User: The target is nucleoside 2-deoxyribosyltransferase from Candidatus Dojkabacteria, possibly just one domain.

Target sequence: MKIYFAHSTAFDYQEEYYNPIHSASWSKDFELVFPHEHNAGLYDSQGEMRSFDLVVAEVSYPSTGLGIELGWANSIGIPILCIYKKRH

Starting nanobody, numbered sequentially: EVQLVESGGGLVQPGGSLRLSCTASGMIPGIAFMGWYRQAPGNQRELAATIFINGSIKYADSVKGRFTISRDKNTVYLQMNSLKPEDTAVYYCHLFHTDENGLLGHYWGQGTQVTVSS

The two are predicted to dock like this:
């Protein structure tokens, strides 16, 4: 099972999103795809969107790029789980 | 907390059928998917079937056309037809979710034995 972790760049996503996921006990059970971790160039999420079984989207920090990626996922029927942090 | 309670396992002859059920009890704010993994003796745990939040389904190649997953609210079912000795395993219900704080997690059931033998 292959999970794509969508997010904006408007926050410290390495510390707040990637690192906690890597430390989670469940992370070993899936193939995890992080757009800014293993790519020296721009990640082509549009070209690879059909390969994902699930998109997990951190939506606390909106952006146009995130909205476009979620639009692609939705249009081809890839399931999307939206997550956000409660600050209060 | 969430508990997953499986039922429906047992002993059946080759070519037979079983129906597994798994009910999630407790408050679950955001289920991404529910499904079934299986583990035969000496093997690693492997995916059998999963059903996602949008209703899409993934099967392992070894069970396609023989197993059917479905979901009704907090209960997931696995209809297993044309059972083979190779399907002998402990079947674990699995749930992947987010909580109300955005923390991702999973739960496992305790497992139900399925044995396919003459």
């Amino acid at each position: 099972m292959k999970i794509y972790f969508a997010h904006s760049t408007a926050f410290d996503y390495q510390e707040e999103y990637y690192n906690p996921i890597h430390s989670a006990s469940w992370s070993k059970d899936f193939e995890l795809v992080f757009p800014h971790e293993h790519n020296a160039g721009l990640y082509d999420s549009q070209g690879e969107m059909r390969s994902f079984d699930l998109v997990v989207a951190e939506v606390s920090y909106p952006s146009t790029g995130l909205g476009i990626e979620l639009g692609w996922a939705n249009s081809i029927g890839i399931p999307i789980l939206c997550i956000y942090k409660k600050r209060h | 907390e969430v508990q997953l309670v499986e039922s429906g396992g047992g002993l059946v002859q080759p070519g037979g059928s079983l129906r597994l059920s798994c009910t999630a009890s407790g408050m679950i704010p955001g289920i991404a998917f529910m499904g079934w993994y299986r583990q035969a003796p000496g093997n690693q745990r492997e995916l059998a079937a999963t059903i996602f939040i949008n209703g899409s389904i993934k099967y392992a190649d070894s069970v396609k056309g023989r197993f059917t997953i479905s979901r009704d609210k907090n209960t997931v079912y696995l209809q297993m037809n044309s059972l083979k000795p190779e399907d002998t395993a402990v079947y674990y219900c699995h749930l992947f979710h987010t909580d109300e704080n955005g923390l991702l997690g999973h739960y496992w059931g305790q497992g139900t034995q399925v044995t396919v033998s003459s």

Expert: Every structure and binding effect described here is predicted by computation rather than measured.

User: The first round puts p.Gly102Pro into the nanobody's CDR3, where the glycine grazes the target's Ile83 and Tyr84. What happens?

Expert: The modelled interface deteriorates, so the starting design remains the incumbent, the best so far. Proline finds no steady contact. Binder Leu103 gains target Tyr17, but binder Phe96, Thr98 and Leu104 each lose some packing. Proline's rigid backbone probably reshapes the loop.

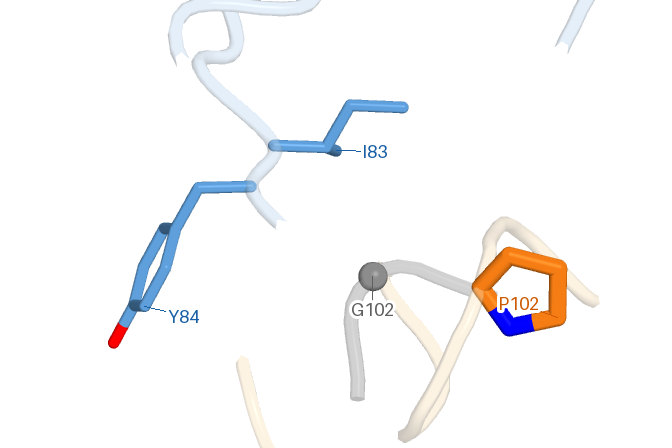
Binder p.Gly102Pro near target Ile83 and Tyr84, with the old residue gray, the new one orange and the target blue. These views use one predicted model apiece and draw its polar contacts as dashes; the text goes by what most predictions agree on, which may be fewer bonds.

User: What about p.Phe33Pro in CDR1? The phenylalanine rests on the target's Met1, Phe30 and Leu54.

Expert: The modelled interface deteriorates sharply. Of those partners, proline keeps only Leu54, and new CDR3 contacts do not compensate. It likely covers too little of this hydrophobic patch and may distort the backbone.

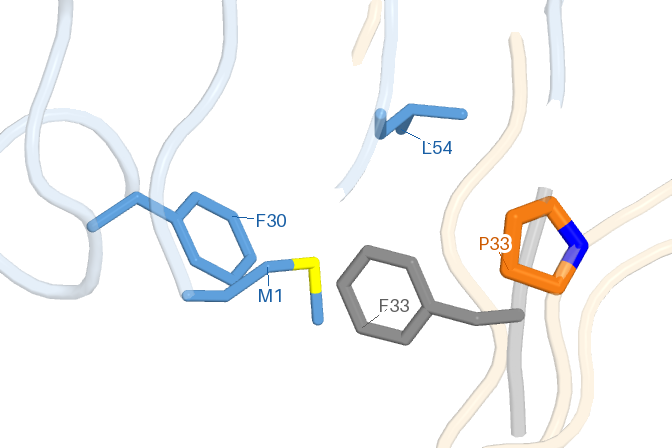
Binder p.Phe33Pro with target Met1, Phe30 and Leu54.

User: In CDR3, Thr98 lies against the target's Leu81 and Ile83. How does p.Thr98Ile fare?

Expert: It makes the modelled interface deteriorate. Isoleucine keeps Ile83 but loses Leu81, and binder Phe96 and Leu104 shed contacts too. Although the neighbours are hydrophobic, the extra bulk may shift the loop.

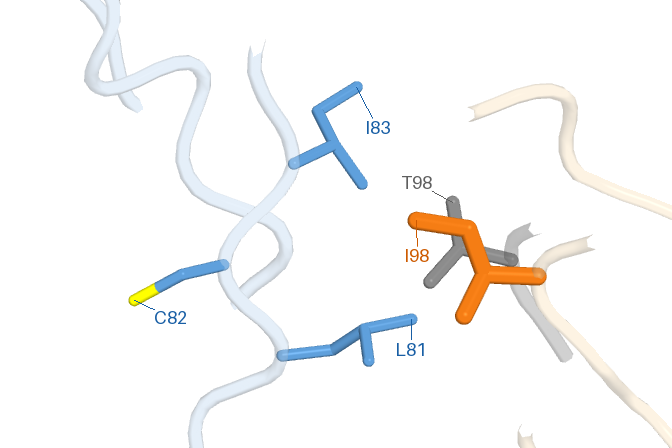
Binder p.Thr98Ile with target Leu81, Cys82 and Ile83.

User: Next is p.Asn54Ile in CDR2. The asparagine hydrogen-bonds to the target's Gly77 backbone and touches its Pro79.

Expert: The modelled interface deteriorates. Isoleucine still meets Pro79, but its side chain cannot form a hydrogen bond. That loss, along with reduced CDR3 packing, plausibly explains the result.

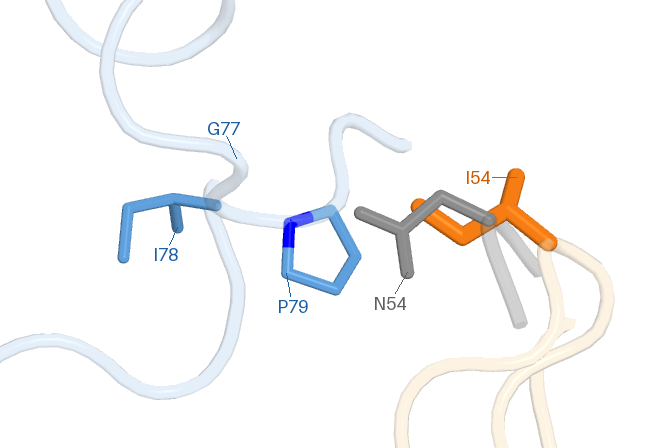
Binder p.Asn54Ile with target Gly77, Ile78 and Pro79.

User: Suppose p.Thr50Pro, p.Glu100Gln and p.Gly102Asp come together. CDR2's Thr50 sits on target Met1, while in CDR3 Glu100 brushes target Lys86 and Gly102 skims target Ile83 and Tyr84.

Expert: A large deterioration of the modelled interface follows. Pro50 hardly reaches Met1, Gln100 stays marginal, and Asp102 leans on Tyr84. Proline may disturb the strand leading into CDR2, but this round cannot single out a cause.

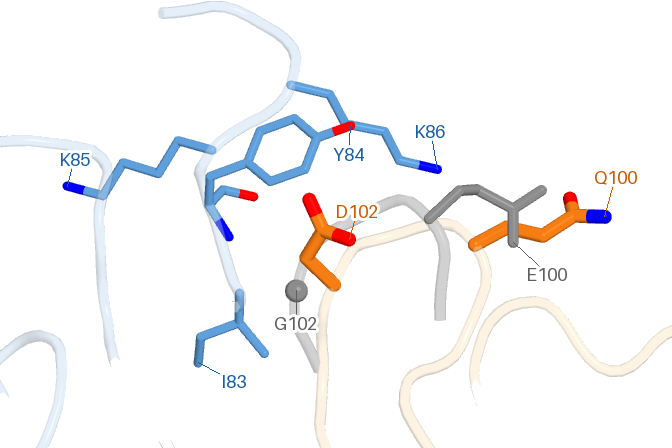
Binder p.Gly102Asp and p.Glu100Gln near target Ile83, Tyr84, Lys85 and Lys86.

User: And p.Leu104Phe? This CDR3 leucine nestles against the target's Ile21, Trp26 and Val56, with a backbone hydrogen bond to Trp26.

Expert: Here the modelled interface deteriorates greatly. Phenylalanine keeps that packing and adds target Ile83, but the hydrogen bond disappears, as does the one from binder Asn54 to target Gly77. The ring seems too bulky to fit without displacing the nanobody.

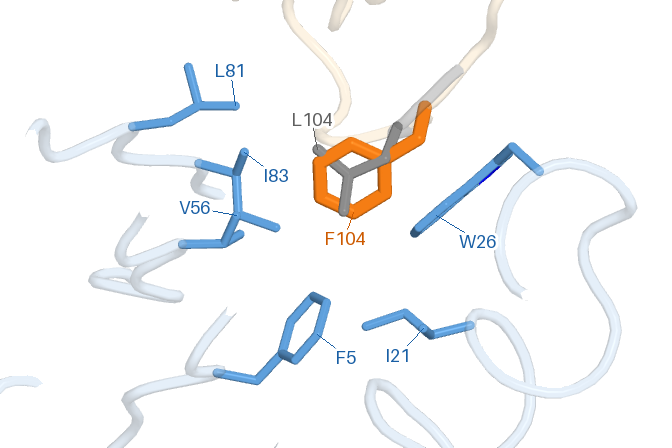
Binder p.Leu104Phe among target Phe5, Ile21, Trp26, Val56, Leu81 and Ile83.

User: CDR3's Phe96 contacts the target's Trp26, Phe30 and Leu54. What does p.Phe96Thr do?

Expert: The modelled interface deteriorates severely, and no reliable binding arrangement emerges. Threonine is probably too short and polar to fill the space among those hydrophobic side chains.

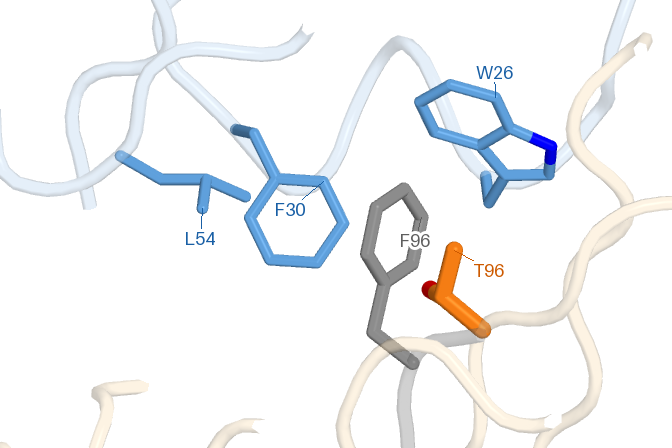
Binder p.Phe96Thr with target Trp26, Phe30 and Leu54.

User: How about p.Lys58Tyr in CDR2? The lysine lies against target Asp53 and forms a salt bridge with it.

Expert: That brings a steep deterioration in the modelled interface. Tyrosine only grazes target Met1 and Asp53, while binder Phe52 loses Asp53 and binder Asn54 loses its hydrogen bond. The charge pair likely helps hold CDR2 in place.

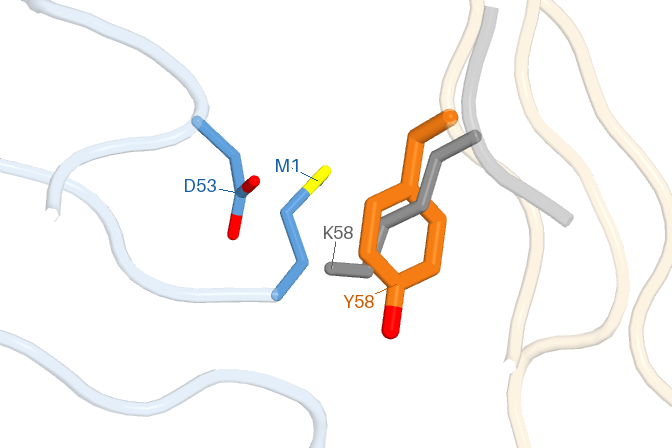
Binder p.Lys58Tyr with target Met1 and Asp53.

User: Then p.Glu100Tyr, in CDR3, where the glutamate only just reaches target Lys86?

Expert: The modelled interface deteriorates. Tyrosine is equally peripheral, and binder Leu104 slips off target Ile21. A weak attraction to the lysine may be lost, but the contacts offer no clear explanation.

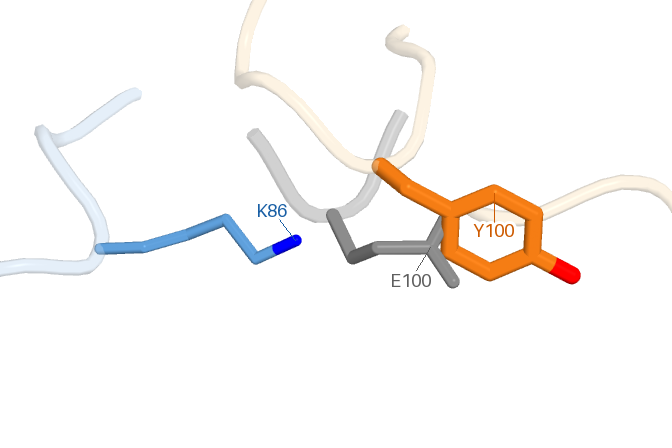
Binder p.Glu100Tyr beside target Lys86.

User: Take p.Phe33Ile, p.Phe52Thr and p.Lys58Glu together. Phe33 covers target Met1, Phe30 and Leu54; CDR2's Phe52 covers target Met1, Asp53, Leu54 and Pro79; and Lys58 pairs with Asp53.

Expert: The modelled interface deteriorates drastically, leaving no dependable placement for the nanobody. Both rings give way to smaller side chains, and a negative charge replaces Asp53's positive partner. Any of these could contribute.

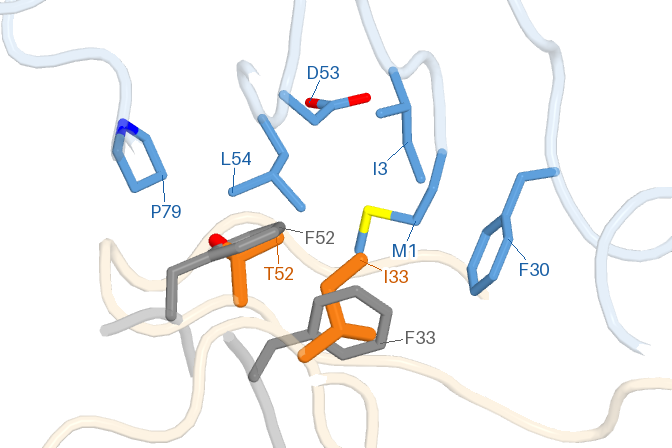
Binder p.Phe33Ile and p.Phe52Thr with target Met1, Ile3, Phe30, Asp53, Leu54 and Pro79.

User: Ser56 in CDR2 makes glancing contact with target Pro79. What comes of p.Ser56Leu?

Expert: The modelled interface deteriorates, even though leucine now packs against Pro79 and nothing else is lost. The contacts do not explain this, though the spot may prefer a polar side chain.

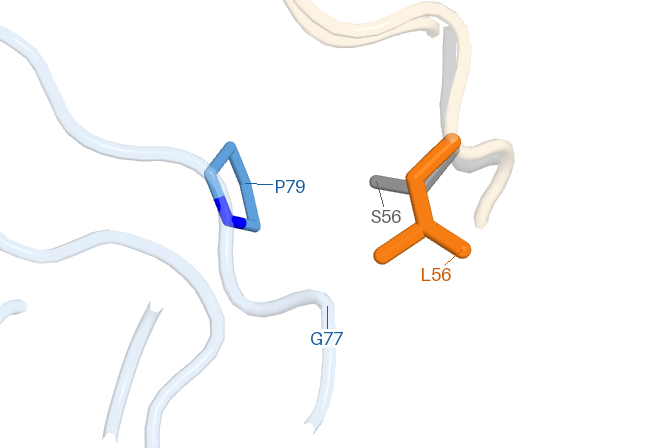
Binder p.Ser56Leu with target Gly77 and Pro79.

User: What if the mutation is p.Phe96Arg, replacing the ring that lies against target Trp26, Phe30 and Leu54?

Expert: Deterioration of the modelled interface is severe, and the complex has no trustworthy arrangement. Arginine is long enough, but burying its charge in this hydrophobic patch is probably costly.

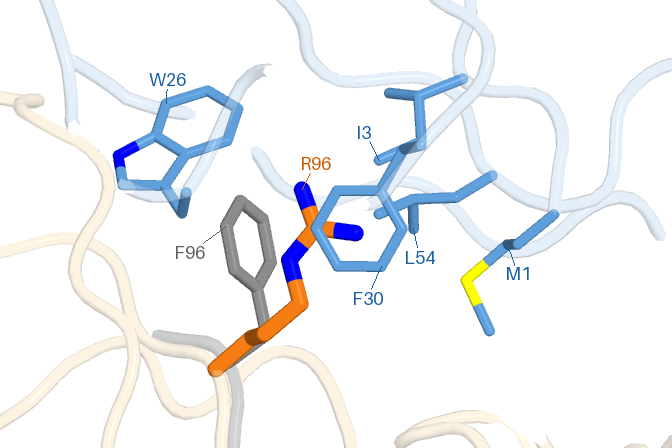
Binder p.Phe96Arg, overlaid on the incumbent's pose, with target Met1, Ile3, Trp26, Phe30 and Leu54.

User: Now p.Ser56Lys, p.Lys58Arg and p.Phe96Val. On the target, Ser56 skims Pro79, Lys58 pairs with Asp53, and Phe96 meets Trp26, Phe30 and Leu54.

Expert: Together they make the modelled interface deteriorate heavily, with no convincing docked position. Valine, short and branched like threonine, may underfill the site at 96, but the CDR2 mutations cannot be judged separately.

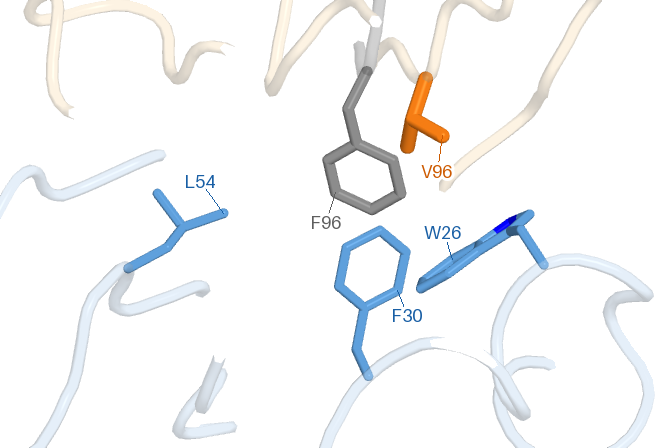
Binder p.Phe96Val with target Trp26, Phe30 and Leu54.

User: What happens with p.His106Tyr? This CDR3 histidine leans on target Trp26.

Expert: The modelled interface improves, and this variant becomes the incumbent. Tyrosine keeps Trp26 and extends to target Asp29 and Phe30. Elsewhere, binder Ile53 gains target Pro79, while binder Thr50, Lys58 and His94 lose some packing. The larger ring probably covers the target's aromatic pair more fully.

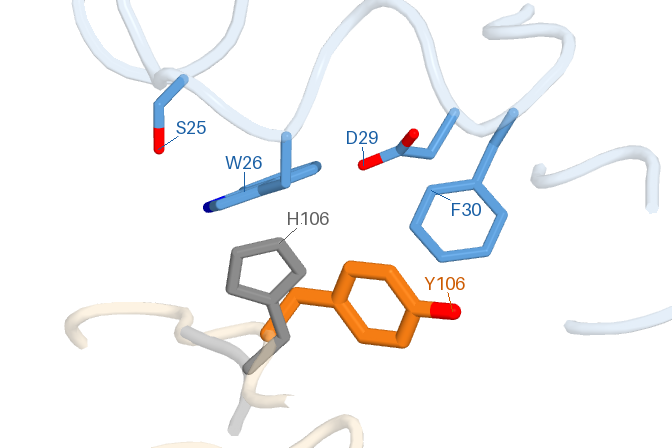
Binder p.His106Tyr with target Ser25, Trp26, Asp29 and Phe30.

User: On that incumbent come p.Ala32Tyr, p.Phe96Leu and p.Thr98Ile. CDR1's Ala32 touches target Leu54 and Leu81; Phe96 now touches target Ile3, Trp26, Phe30 and Leu54; and Thr98 touches target Leu81 and Ile83.

Expert: The modelled interface deteriorates dramatically, and the nanobody's position becomes uncertain. Tyrosine may crowd a space suited to alanine, and Ile98 has already proved unfavorable alone, so this says little about leucine at 96.

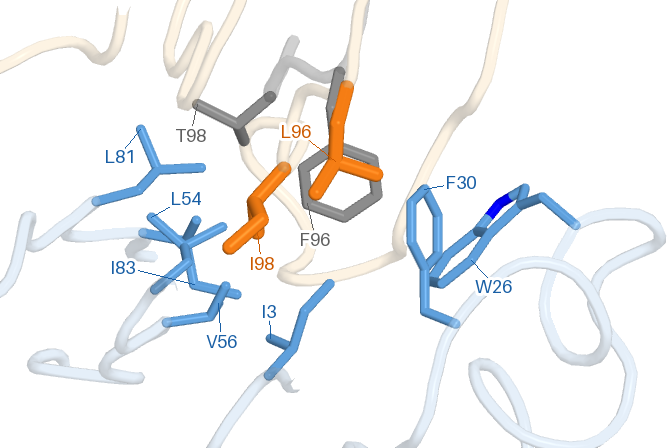
Binder p.Phe96Leu and p.Thr98Ile, overlaid on the incumbent's pose, with target Ile3, Trp26, Phe30, Leu54, Val56, Leu81 and Ile83.

User: And p.Gly105Leu in CDR3, where the glycine brushes target Trp26?

Expert: The modelled interface is essentially unchanged, so the incumbent stays. Leucine also just brushes Trp26, suggesting that its side chain points away from the target.

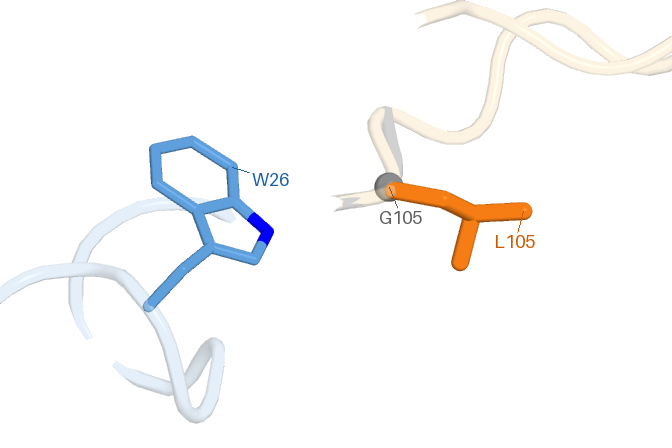
Binder p.Gly105Leu beside target Trp26.

User: In CDR1, Gly30 lightly touches target Leu81. How does p.Gly30Ser go?

Expert: It leaves the modelled interface about level and is not kept. Serine's contact is just as faint, so this edge position apparently has room for a small side chain.

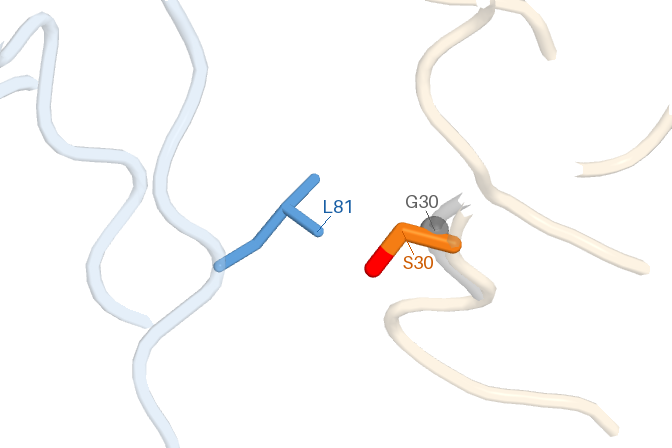
Binder p.Gly30Ser beside target Leu81.

User: What about p.Gly102Ser, at the glycine that skims target Ile83 and Tyr84?

Expert: The modelled interface holds steady, and the incumbent stands. Serine forms a hydrogen bond with the Tyr84 backbone, which may merely replace one with water. Unlike proline, it appears compatible with the loop's shape.

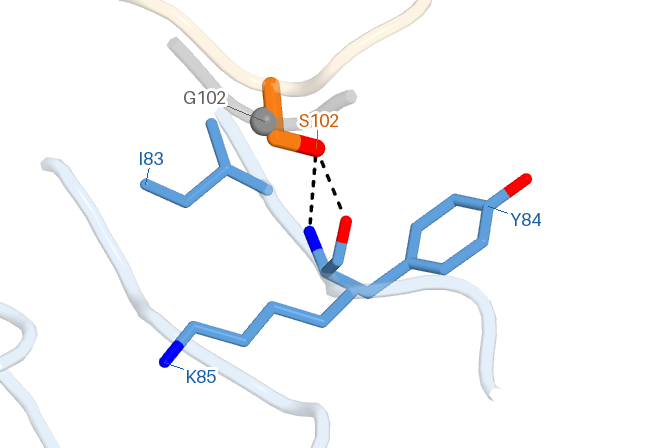
Binder p.Gly102Ser with target Ile83, Tyr84 and Lys85.

User: Consider p.Ile53Asn, p.Ser56Arg and p.Phe96Met. In CDR2, Ile53 rests on target Pro79 and Ser56 grazes it, while Phe96 contacts target Ile3, Trp26, Phe30 and Leu54.

Expert: With this combination the modelled interface improves, giving a new incumbent. Binder Asn53 hydrogen-bonds to the target's Ile80 backbone, and binder Arg56 to its Gly77 backbone while lying against Pro79. Met96 keeps Ile3, Trp26 and Phe30 but not Leu54. In the framework, Arg45 gains a hydrogen bond to the target's Asp29 backbone and Leu47 reaches target Met1, although binder Thr98, Leu104 and Tyr106 each give up some packing.

The polar CDR2 residues likely satisfy exposed target backbone, while long, flexible methionine preserves the hydrophobic fit. No single mutation can take the credit.

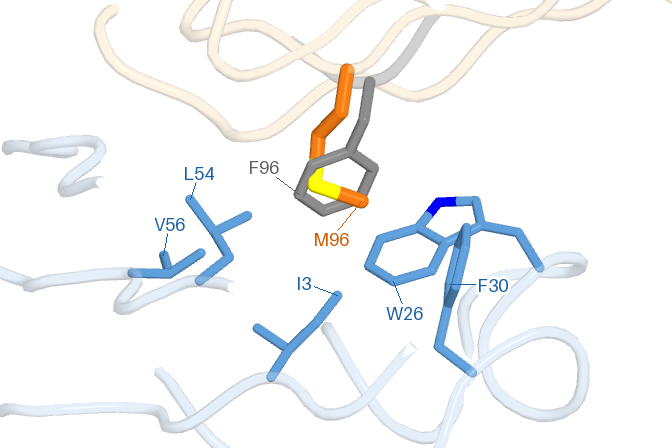
Binder p.Phe96Met with target Ile3, Trp26, Phe30, Leu54 and Val56.

User: Which design is best overall?

Expert: The one carrying p.Ile53Asn, p.Ser56Arg, p.Phe96Met and p.His106Tyr. Its modelled interface is confidently predicted and greatly improved over the start.

Its sequence is: EVQLVESGGGLVQPGGSLRLSCTASGMIPGIAFMGWYRQAPGNQRELAATIFNNGRIKYADSVKGRFTISRDKNTVYLQMNSLKPEDTAVYYCHLMHTDENGLLGYYWGQGTQVTVSS

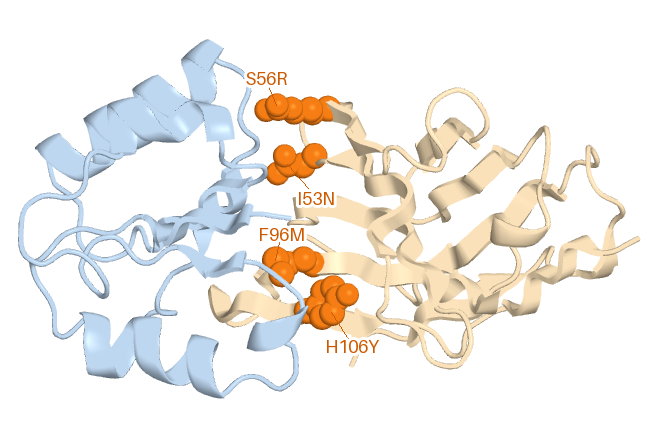
The final complex, with the target pale blue, the binder pale orange and the side chains that differ from the start as orange spheres.

User: So what does this target want from a binder?

Expert: The predictions favor broad cover of the hydrophobic surface formed by the target's Met1, Ile3, Trp26, Phe30 and Leu54. On the binder, that means keeping phenylalanine at 33 and 52, a long nonpolar side chain such as methionine or phenylalanine at 96, and tyrosine at 106. Fit matters as well as size: leucine at 104 and threonine at 98 do better than the bulkier replacements tried.

Around that core, they favor polar CDR2 contacts. Binder Lys58 pairs with target Asp53, and binder Asn53, Asn54 and Arg56 hydrogen-bond to the target backbone at Gly77 and Ile80, though Asn53 and Arg56 are supported only in combination. Binder positions 30, 102 and 105 tolerate the serine or leucine tried there, without gain.

The predictions argue against proline at binder positions 33 and 102, short polar or charged side chains at 96, losing the positive charge at 58, tyrosine at 100, and purely hydrophobic replacements at 54 and 56.